# Changing a minibinder against a DUF1364 domain-containing protein

Target, a DUF1364 domain-containing protein: MVQRMDLCLTIMSKITQSAKGENCTVRIIGCCNGNPETTVMAHLNGIRYKHGTGQKVNDLHGAYCCSSCHDAIDGRVRTSYSKDELKLFHLEGVIETQLRLIEKGLL

Starting binder: MSEEELFKELMKTNDEADIFVEHRKELEDLMKKVMKRLEKRSAKNDDSEQDRELKERLKKRFKKTFKIQFKIMKKLLKKKKS

All structures here are computed, and every effect on binding is a prediction from the modelled interface rather than a measurement.

1. Does Glu26Leu/Leu30Tyr/Arg37Leu/Arg41His weaken binding relative to the parent sequence, the best design so far? Prediction: yes, and the mutant is dropped. The binder shifts position. Leu26 gives up glutamate's links to target Arg48 and Tyr49 for contact with Val94 and Ile95, while Tyr30 moves toward target Glu92. Leu37 settles against target Leu88, but His41 loses the salt bridge to Glu85. The lost charge pairs may have helped position the binder's second helix.

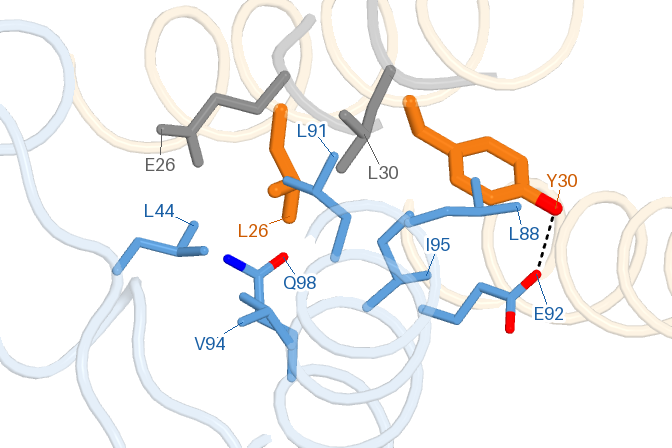
Glu26Leu/Leu30Tyr near target Leu88, Glu92, Val94 and Ile95, with the old binder overlaid on the new pose, old side chains gray, new ones orange and target residues blue. The close-ups each come from a single predicted structure, whose polar contacts are dashed; the description keeps to bonds found in a majority of the models.

2. What does Phe20Gly/Arg37Leu/Leu58Arg/Ile68Tyr do to binding? Prediction: binding becomes much weaker, so the parent sequence stays. No reliable bound arrangement emerges, leaving the new contacts unknown. Glycine removes a ring that touches target Leu60, Gln98 and Leu107, and Arg58 puts a charge where leucine meets target Leu88. Either could be costly.

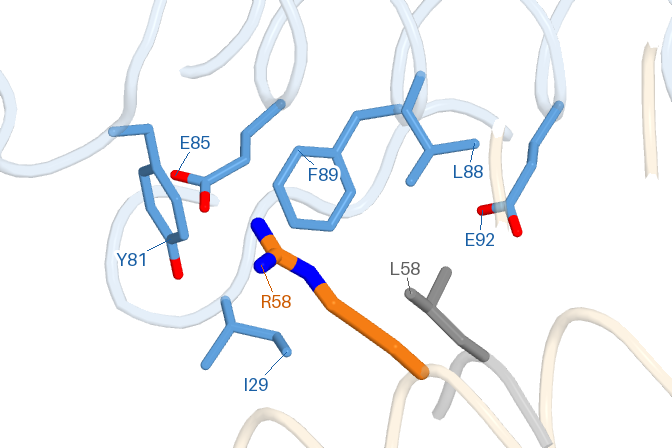
Leu58Arg overlaid on the parent's pose, near target Glu85, Leu88 and Phe89.

3. True or false: Leu27His/Leu30Asn/Leu54Ile/Arg61His binds less tightly than the parent sequence. Prediction: true, and it is set aside. Both His27 and Asn30 lose contact with target Leu88, which their leucine predecessors cover. Ile54 trades target Ile29 for Tyr81, and His61 loses the salt bridge to target Glu96. Polar side chains probably suit the greasy Leu88 patch poorly.

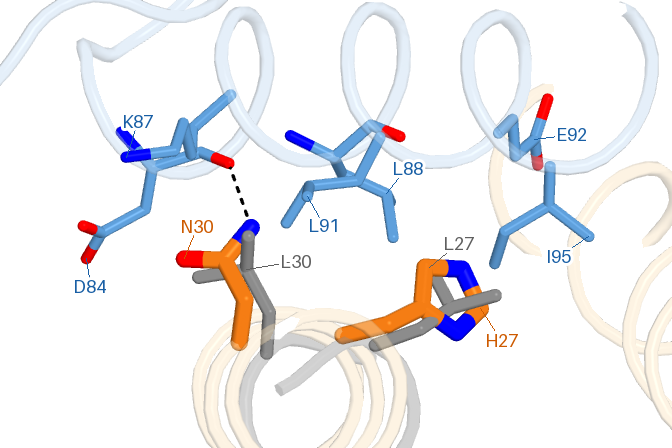
Leu27His/Leu30Asn beside target Lys87, Leu88, Leu91 and Ile95.

4. Tighter or looser binding after Ile68Met? Prediction: neither, and Ile68 stays. In the binder's third helix, methionine keeps contact with target Leu99 while exchanging Ile95 for Glu96. One hydrophobic side chain seems able to stand in for another here.

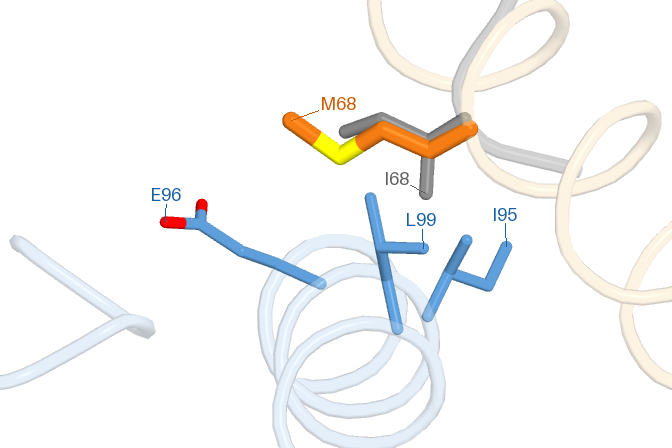
Ile68Met beside target Ile95, Glu96 and Leu99.

5. Does Leu30Trp make the binder less sticky? Prediction: yes, far less, so Leu30 stays. Tryptophan still touches target Asp84 and Lys87 but trades Leu88 for Leu91, which binder His23 no longer reaches. This single change suggests that the double ring fits the site poorly, even though it is hydrophobic.

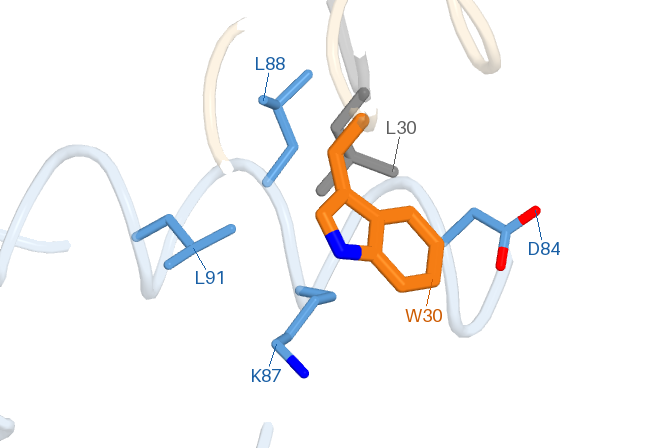
Leu30Trp among target Asp84, Lys87, Leu88 and Leu91.

6. Is His23Thr/Met31Lys/Arg57Leu/Arg61Tyr a better, worse or equivalent binder? Prediction: worse, and it is discarded. Thr23 keeps a hydrogen bond to target His61 but loses Gln98, Leu91, Val94 and Ile95, probably because it is too short. Lys31 pairs with target Glu92 but leaves Leu88. Replacing both arginines removes their salt bridges to target Glu92 and Glu96. The blame cannot be divided among these changes.

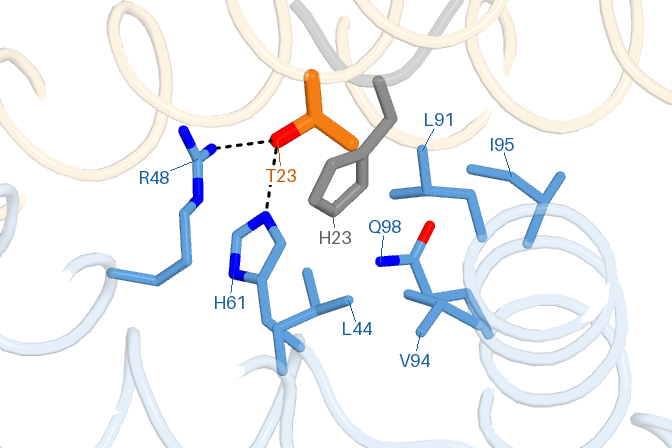
His23Thr near target His61, Leu91, Val94, Ile95 and Gln98.

7. Is Leu30Tyr/Arg37Met/Ile72Leu/Lys75Val a weaker binder? Prediction: no, just equivalent, and the parent sequence stands. Unlike tryptophan, Tyr30 adds target Leu91 without giving up Leu88, which may be why it is tolerated. Met37 touches target Glu85, Leu72 preserves isoleucine's contacts, and Val75 holds target Ile102 but loses Leu99.

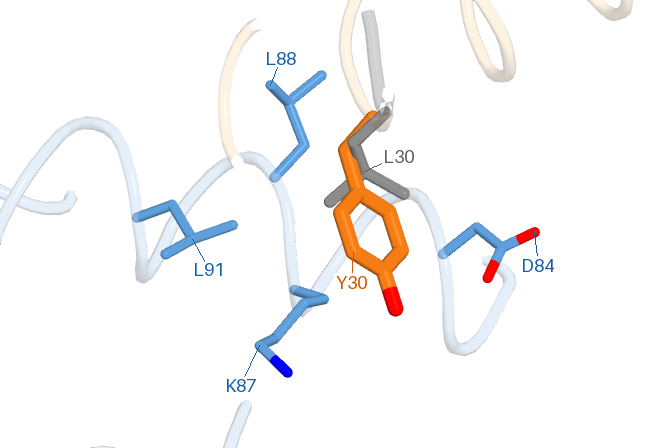
Leu30Tyr among target Asp84, Lys87, Leu88 and Leu91.

8. How does Leu54Met/Ile68Phe/Gln69Glu/Lys71Ile affect binding? Prediction: it is about unchanged, so nothing carries forward. Met54 swaps target Ile29 for Tyr81, and Phe68 keeps isoleucine's partners, target Ile95 and Leu99. Glu69 and Ile71 lose their hold on those same residues, suggesting that positions 69 and 71 contribute little.

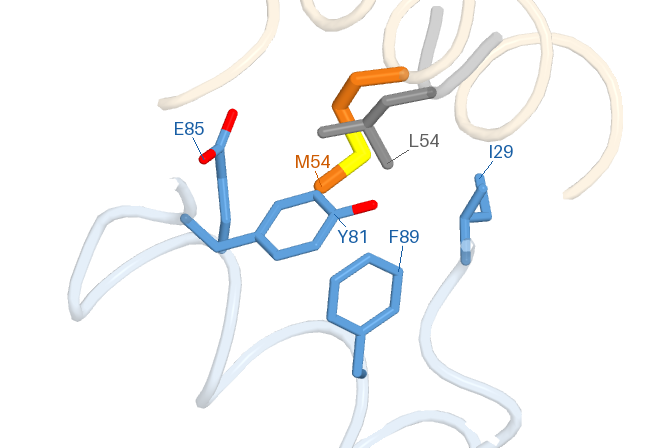
Leu54Met near target Ile29, Tyr81, Glu85 and Phe89.

9. True or false: Val34Tyr loosens binding. Prediction: false; binding is roughly equal, and Val34 stays. Tyrosine retains contact with target Asp84, Glu85 and Leu88 and adds hydrogen bonds to the backbone of the two acids. Losses elsewhere, including binder Met31's contact with Leu88, may offset the gain.

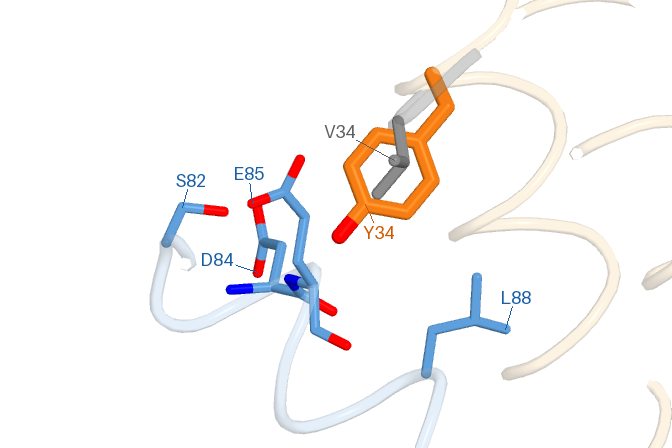
Val34Tyr beside target Asp84, Glu85 and Leu88.

10. Does Val34Ser/Leu58Tyr/Thr65Trp/Ile68Phe tighten or loosen binding? Prediction: it loosens it, and the mutant is dropped. Ser34 only grazes valine's partners, target Asp84, Glu85 and Leu88. Tyr58 keeps Leu88, while Trp65 and Phe68 extend to target Glu92 and Glu96, respectively. Phe68 appears in an equivalent mutant above, so suspicion falls more on the small serine or the other new rings.

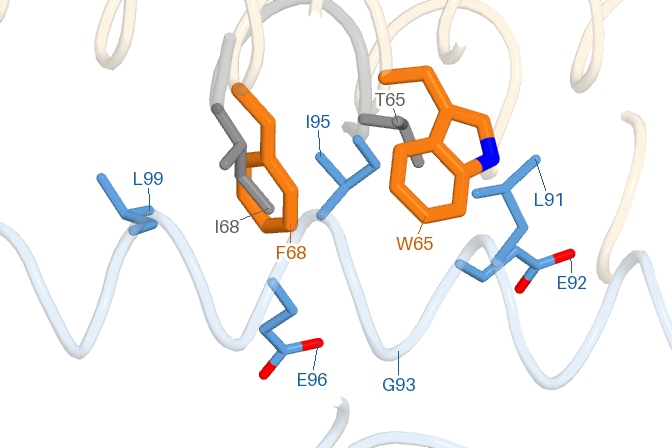
Thr65Trp/Ile68Phe along target Glu92, Ile95, Glu96 and Leu99.

11. Is the binder less sticky with Phe20Glu/Leu27Asn/Arg41Gln/Arg61Glu? Prediction: yes, so the parent sequence remains. Glu20 and Asn27 hydrogen-bond to target His61 and Glu92, respectively, but abandon hydrophobic partners including Leu60, Leu88 and Ile95. Gln41 and Glu61 lose the salt bridges to target Glu85 and Glu96. The new hydrogen bonds apparently cannot repay these losses.

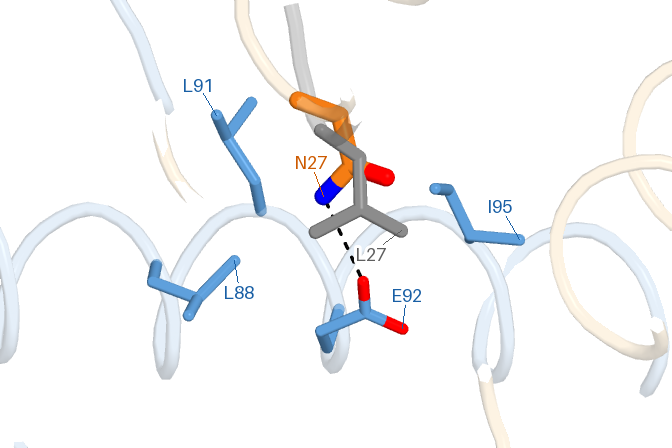
Leu27Asn near target Leu88, Leu91, Glu92 and Ile95.

12. Evaluate Phe20Gln/Leu27Phe/Val34Leu/Ile72Glu: better, worse or equivalent? Prediction: worse, and it is not kept. Phe27 and Leu34 preserve their predecessors' contacts, but Gln20 loses target Leu60 and Leu107. Glu72 leaves target Gln98, Leu99 and Ile102 and sits near the like-charged Glu103. The two polar replacements are the likelier causes.

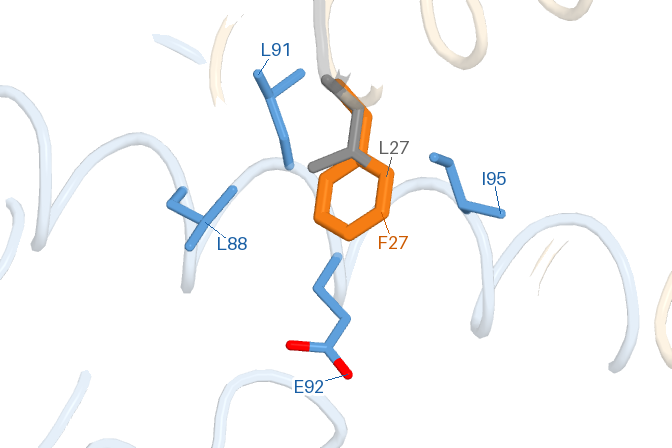
Leu27Phe against target Leu88, Leu91, Glu92 and Ile95.

13. Might Arg41Lys weaken binding? Prediction: no, the two are equivalent, and Arg41 stays. Lysine keeps the positive charge but does not maintain the salt bridge to target Glu85, so that pairing appears dispensable.

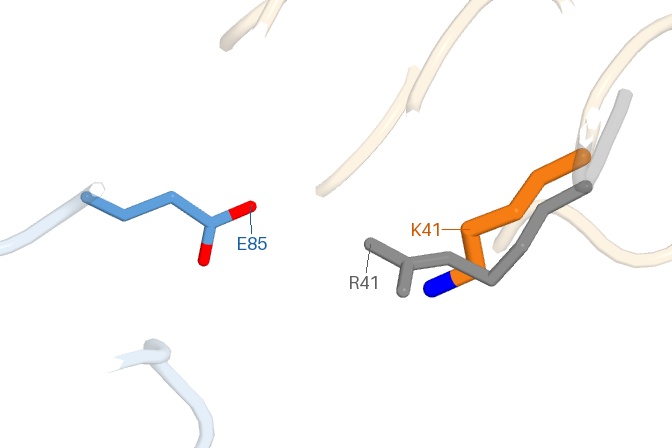
Arg41Lys near target Glu85.

14. What consequence does Lys75Met have? Prediction: essentially none, and Lys75 stays. Methionine keeps target Ile102 and exchanges Leu99 for Glu103. Lysine's hydrocarbon stem probably already supplies the useful contact here.

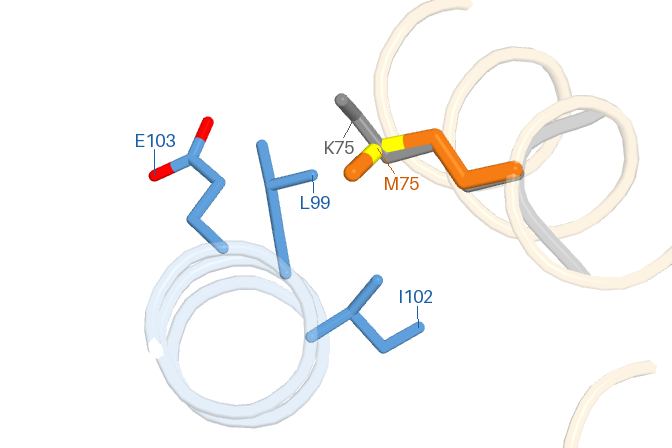
Lys75Met near target Leu99, Ile102 and Glu103.

15. True or false: Glu26Tyr/Leu27Trp/Lys33Arg/Leu76Ile binds less tightly. Prediction: false; binding is similar, and the parent sequence stands. Tyr26 trades target Arg48 and Tyr49 for Ile47, Lys87 and Leu91. Trp27 loses target Leu88 but keeps Leu91 and Ile95 and hydrogen-bonds to Glu92. Arg33 preserves the salt bridge to target Asp84, while Ile76 slips off Ile102. Gains and losses may cancel.

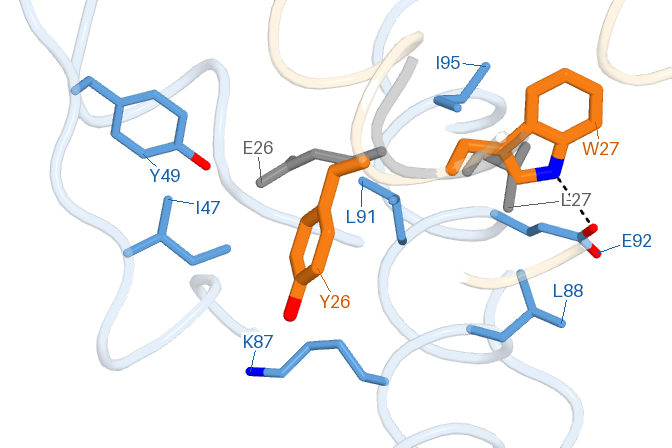
Glu26Tyr/Leu27Trp near target Ile47, Lys87, Leu91, Glu92 and Ile95.

16. Tighter or looser after Arg57Thr? Prediction: tighter, and this mutant becomes the parent sequence. Arginine hydrogen-bonds to the backbone of target Val26 and Arg27 and pairs with Glu92, whereas threonine merely brushes Ile29. Those losses do not explain the gain. Removing a positive charge beside target Arg27 may help, as may binder Glu26's new contacts with target Lys87 and Leu91. Leu57 also removes that charge in mutant 6, but other changes there could mask a benefit.

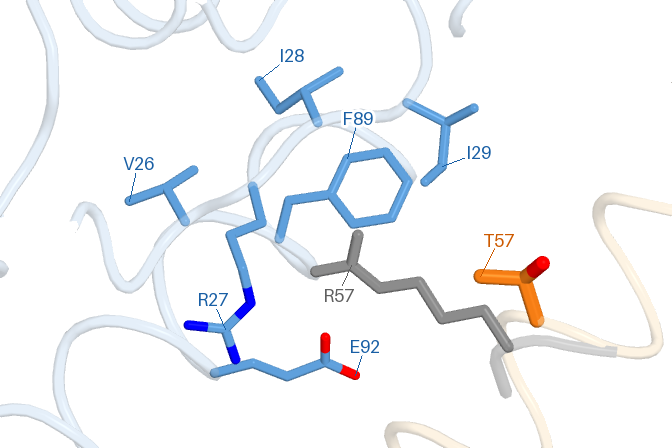
Arg57Thr near target Val26, Arg27, Ile29, Phe89 and Glu92.

17. Does Glu16Asn/Phe20Tyr/Lys33Arg/Gln50Arg make the binder less sticky? Prediction: no, stickier, and all four changes join Thr57 in the parent sequence. Tyr20 touches target Leu60 and Gln98, where phenylalanine in the Thr57 design reaches only Gln98. In the binder's loop, Asn16 keeps Leu60 but leaves target Lys56. Arg33 retains the salt bridge to target Asp84, and position 50 has no lasting contact before or after. Better coverage of Leu60 is plausible, but no change is tested alone.

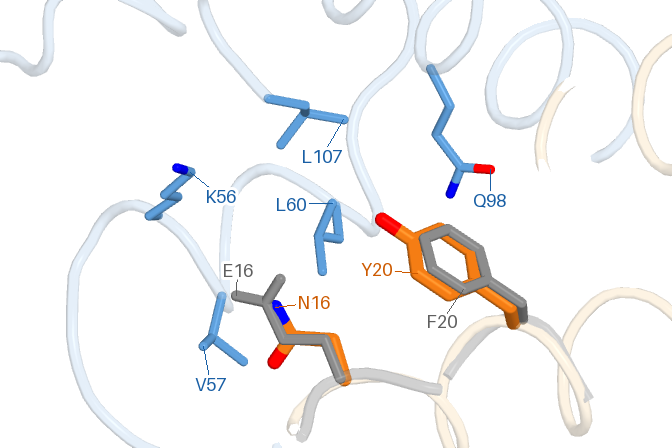
Glu16Asn/Phe20Tyr near target Lys56, Leu60 and Gln98.

18. Is Leu30Tyr/Arg37Tyr/Leu38Ile/Leu76Val better, worse or equivalent? Prediction: equivalent, so it is not adopted. Tyr30 again adds target Leu91 while keeping Leu88, though binder His23 and Leu27 lose Leu91. Tyr37 replaces a salt bridge to target Glu85 with simple contact, Ile38 stays marginal, and Val76 recedes from target Ile102. Contact seems to be redistributed without net gain.

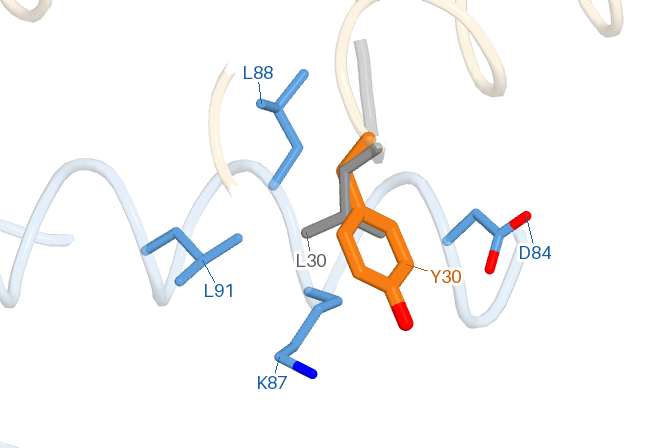
Leu30Tyr among target Asp84, Lys87, Leu88 and Leu91.

The best design is mutant 17, which carries Glu16Asn/Phe20Tyr/Lys33Arg/Gln50Arg/Arg57Thr. It has a confidently modelled interface and is predicted to bind far better than the starting binder.

Final binder: MSEEELFKELMKTNDNADIYVEHRKELEDLMKRVMKRLEKRSAKNDDSERDRELKETLKKRFKKTFKIQFKIMKKLLKKKKS

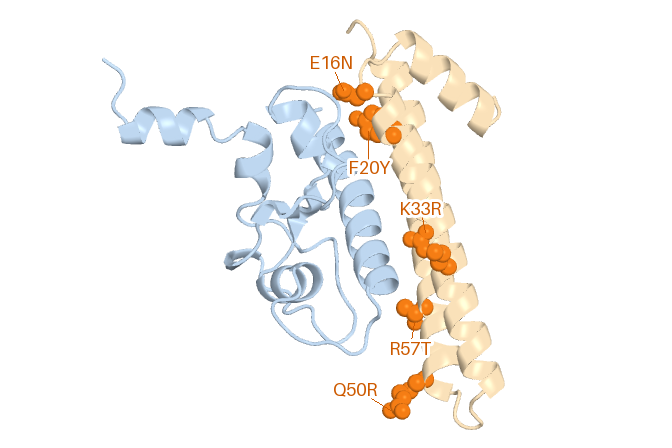
The whole final complex, with the target pale blue, the binder pale orange and side chains that differ from the start as orange spheres.

The predictions favor two binder helices covering the target's hydrophobic surface from Leu88 through Leu91, Ile95 and Leu99 to Ile102. They favor nonpolar side chains at binder positions 27, 34, 58, 68 and 72, an aromatic ring at 20 near target Leu60, and His23 bridging target His61 and Gln98, though most of this evidence comes from combined changes. Position 30 suits leucine and can tolerate tyrosine.

Around that core, the final model pairs binder Glu26 with target Arg48 and Lys87, Arg33 with Asp84, and Arg37 with Glu85. Threonine is favored over arginine at 57, with binder Arg61 taking over the backbone hydrogen bonds to target Val26 and Arg27 and the salt bridge to Glu92. Every mutant replacing Arg61 is predicted to bind worse, although each carries other changes. Positions 41 and 75 appear more forgiving.

The predictions argue most clearly against tryptophan at 30. More tentatively, they disfavor glycine, glutamate or glutamine at 20, small or strongly polar side chains at 27, 30 and 34, arginine at 58, and an acid at 72 beside target Glu103.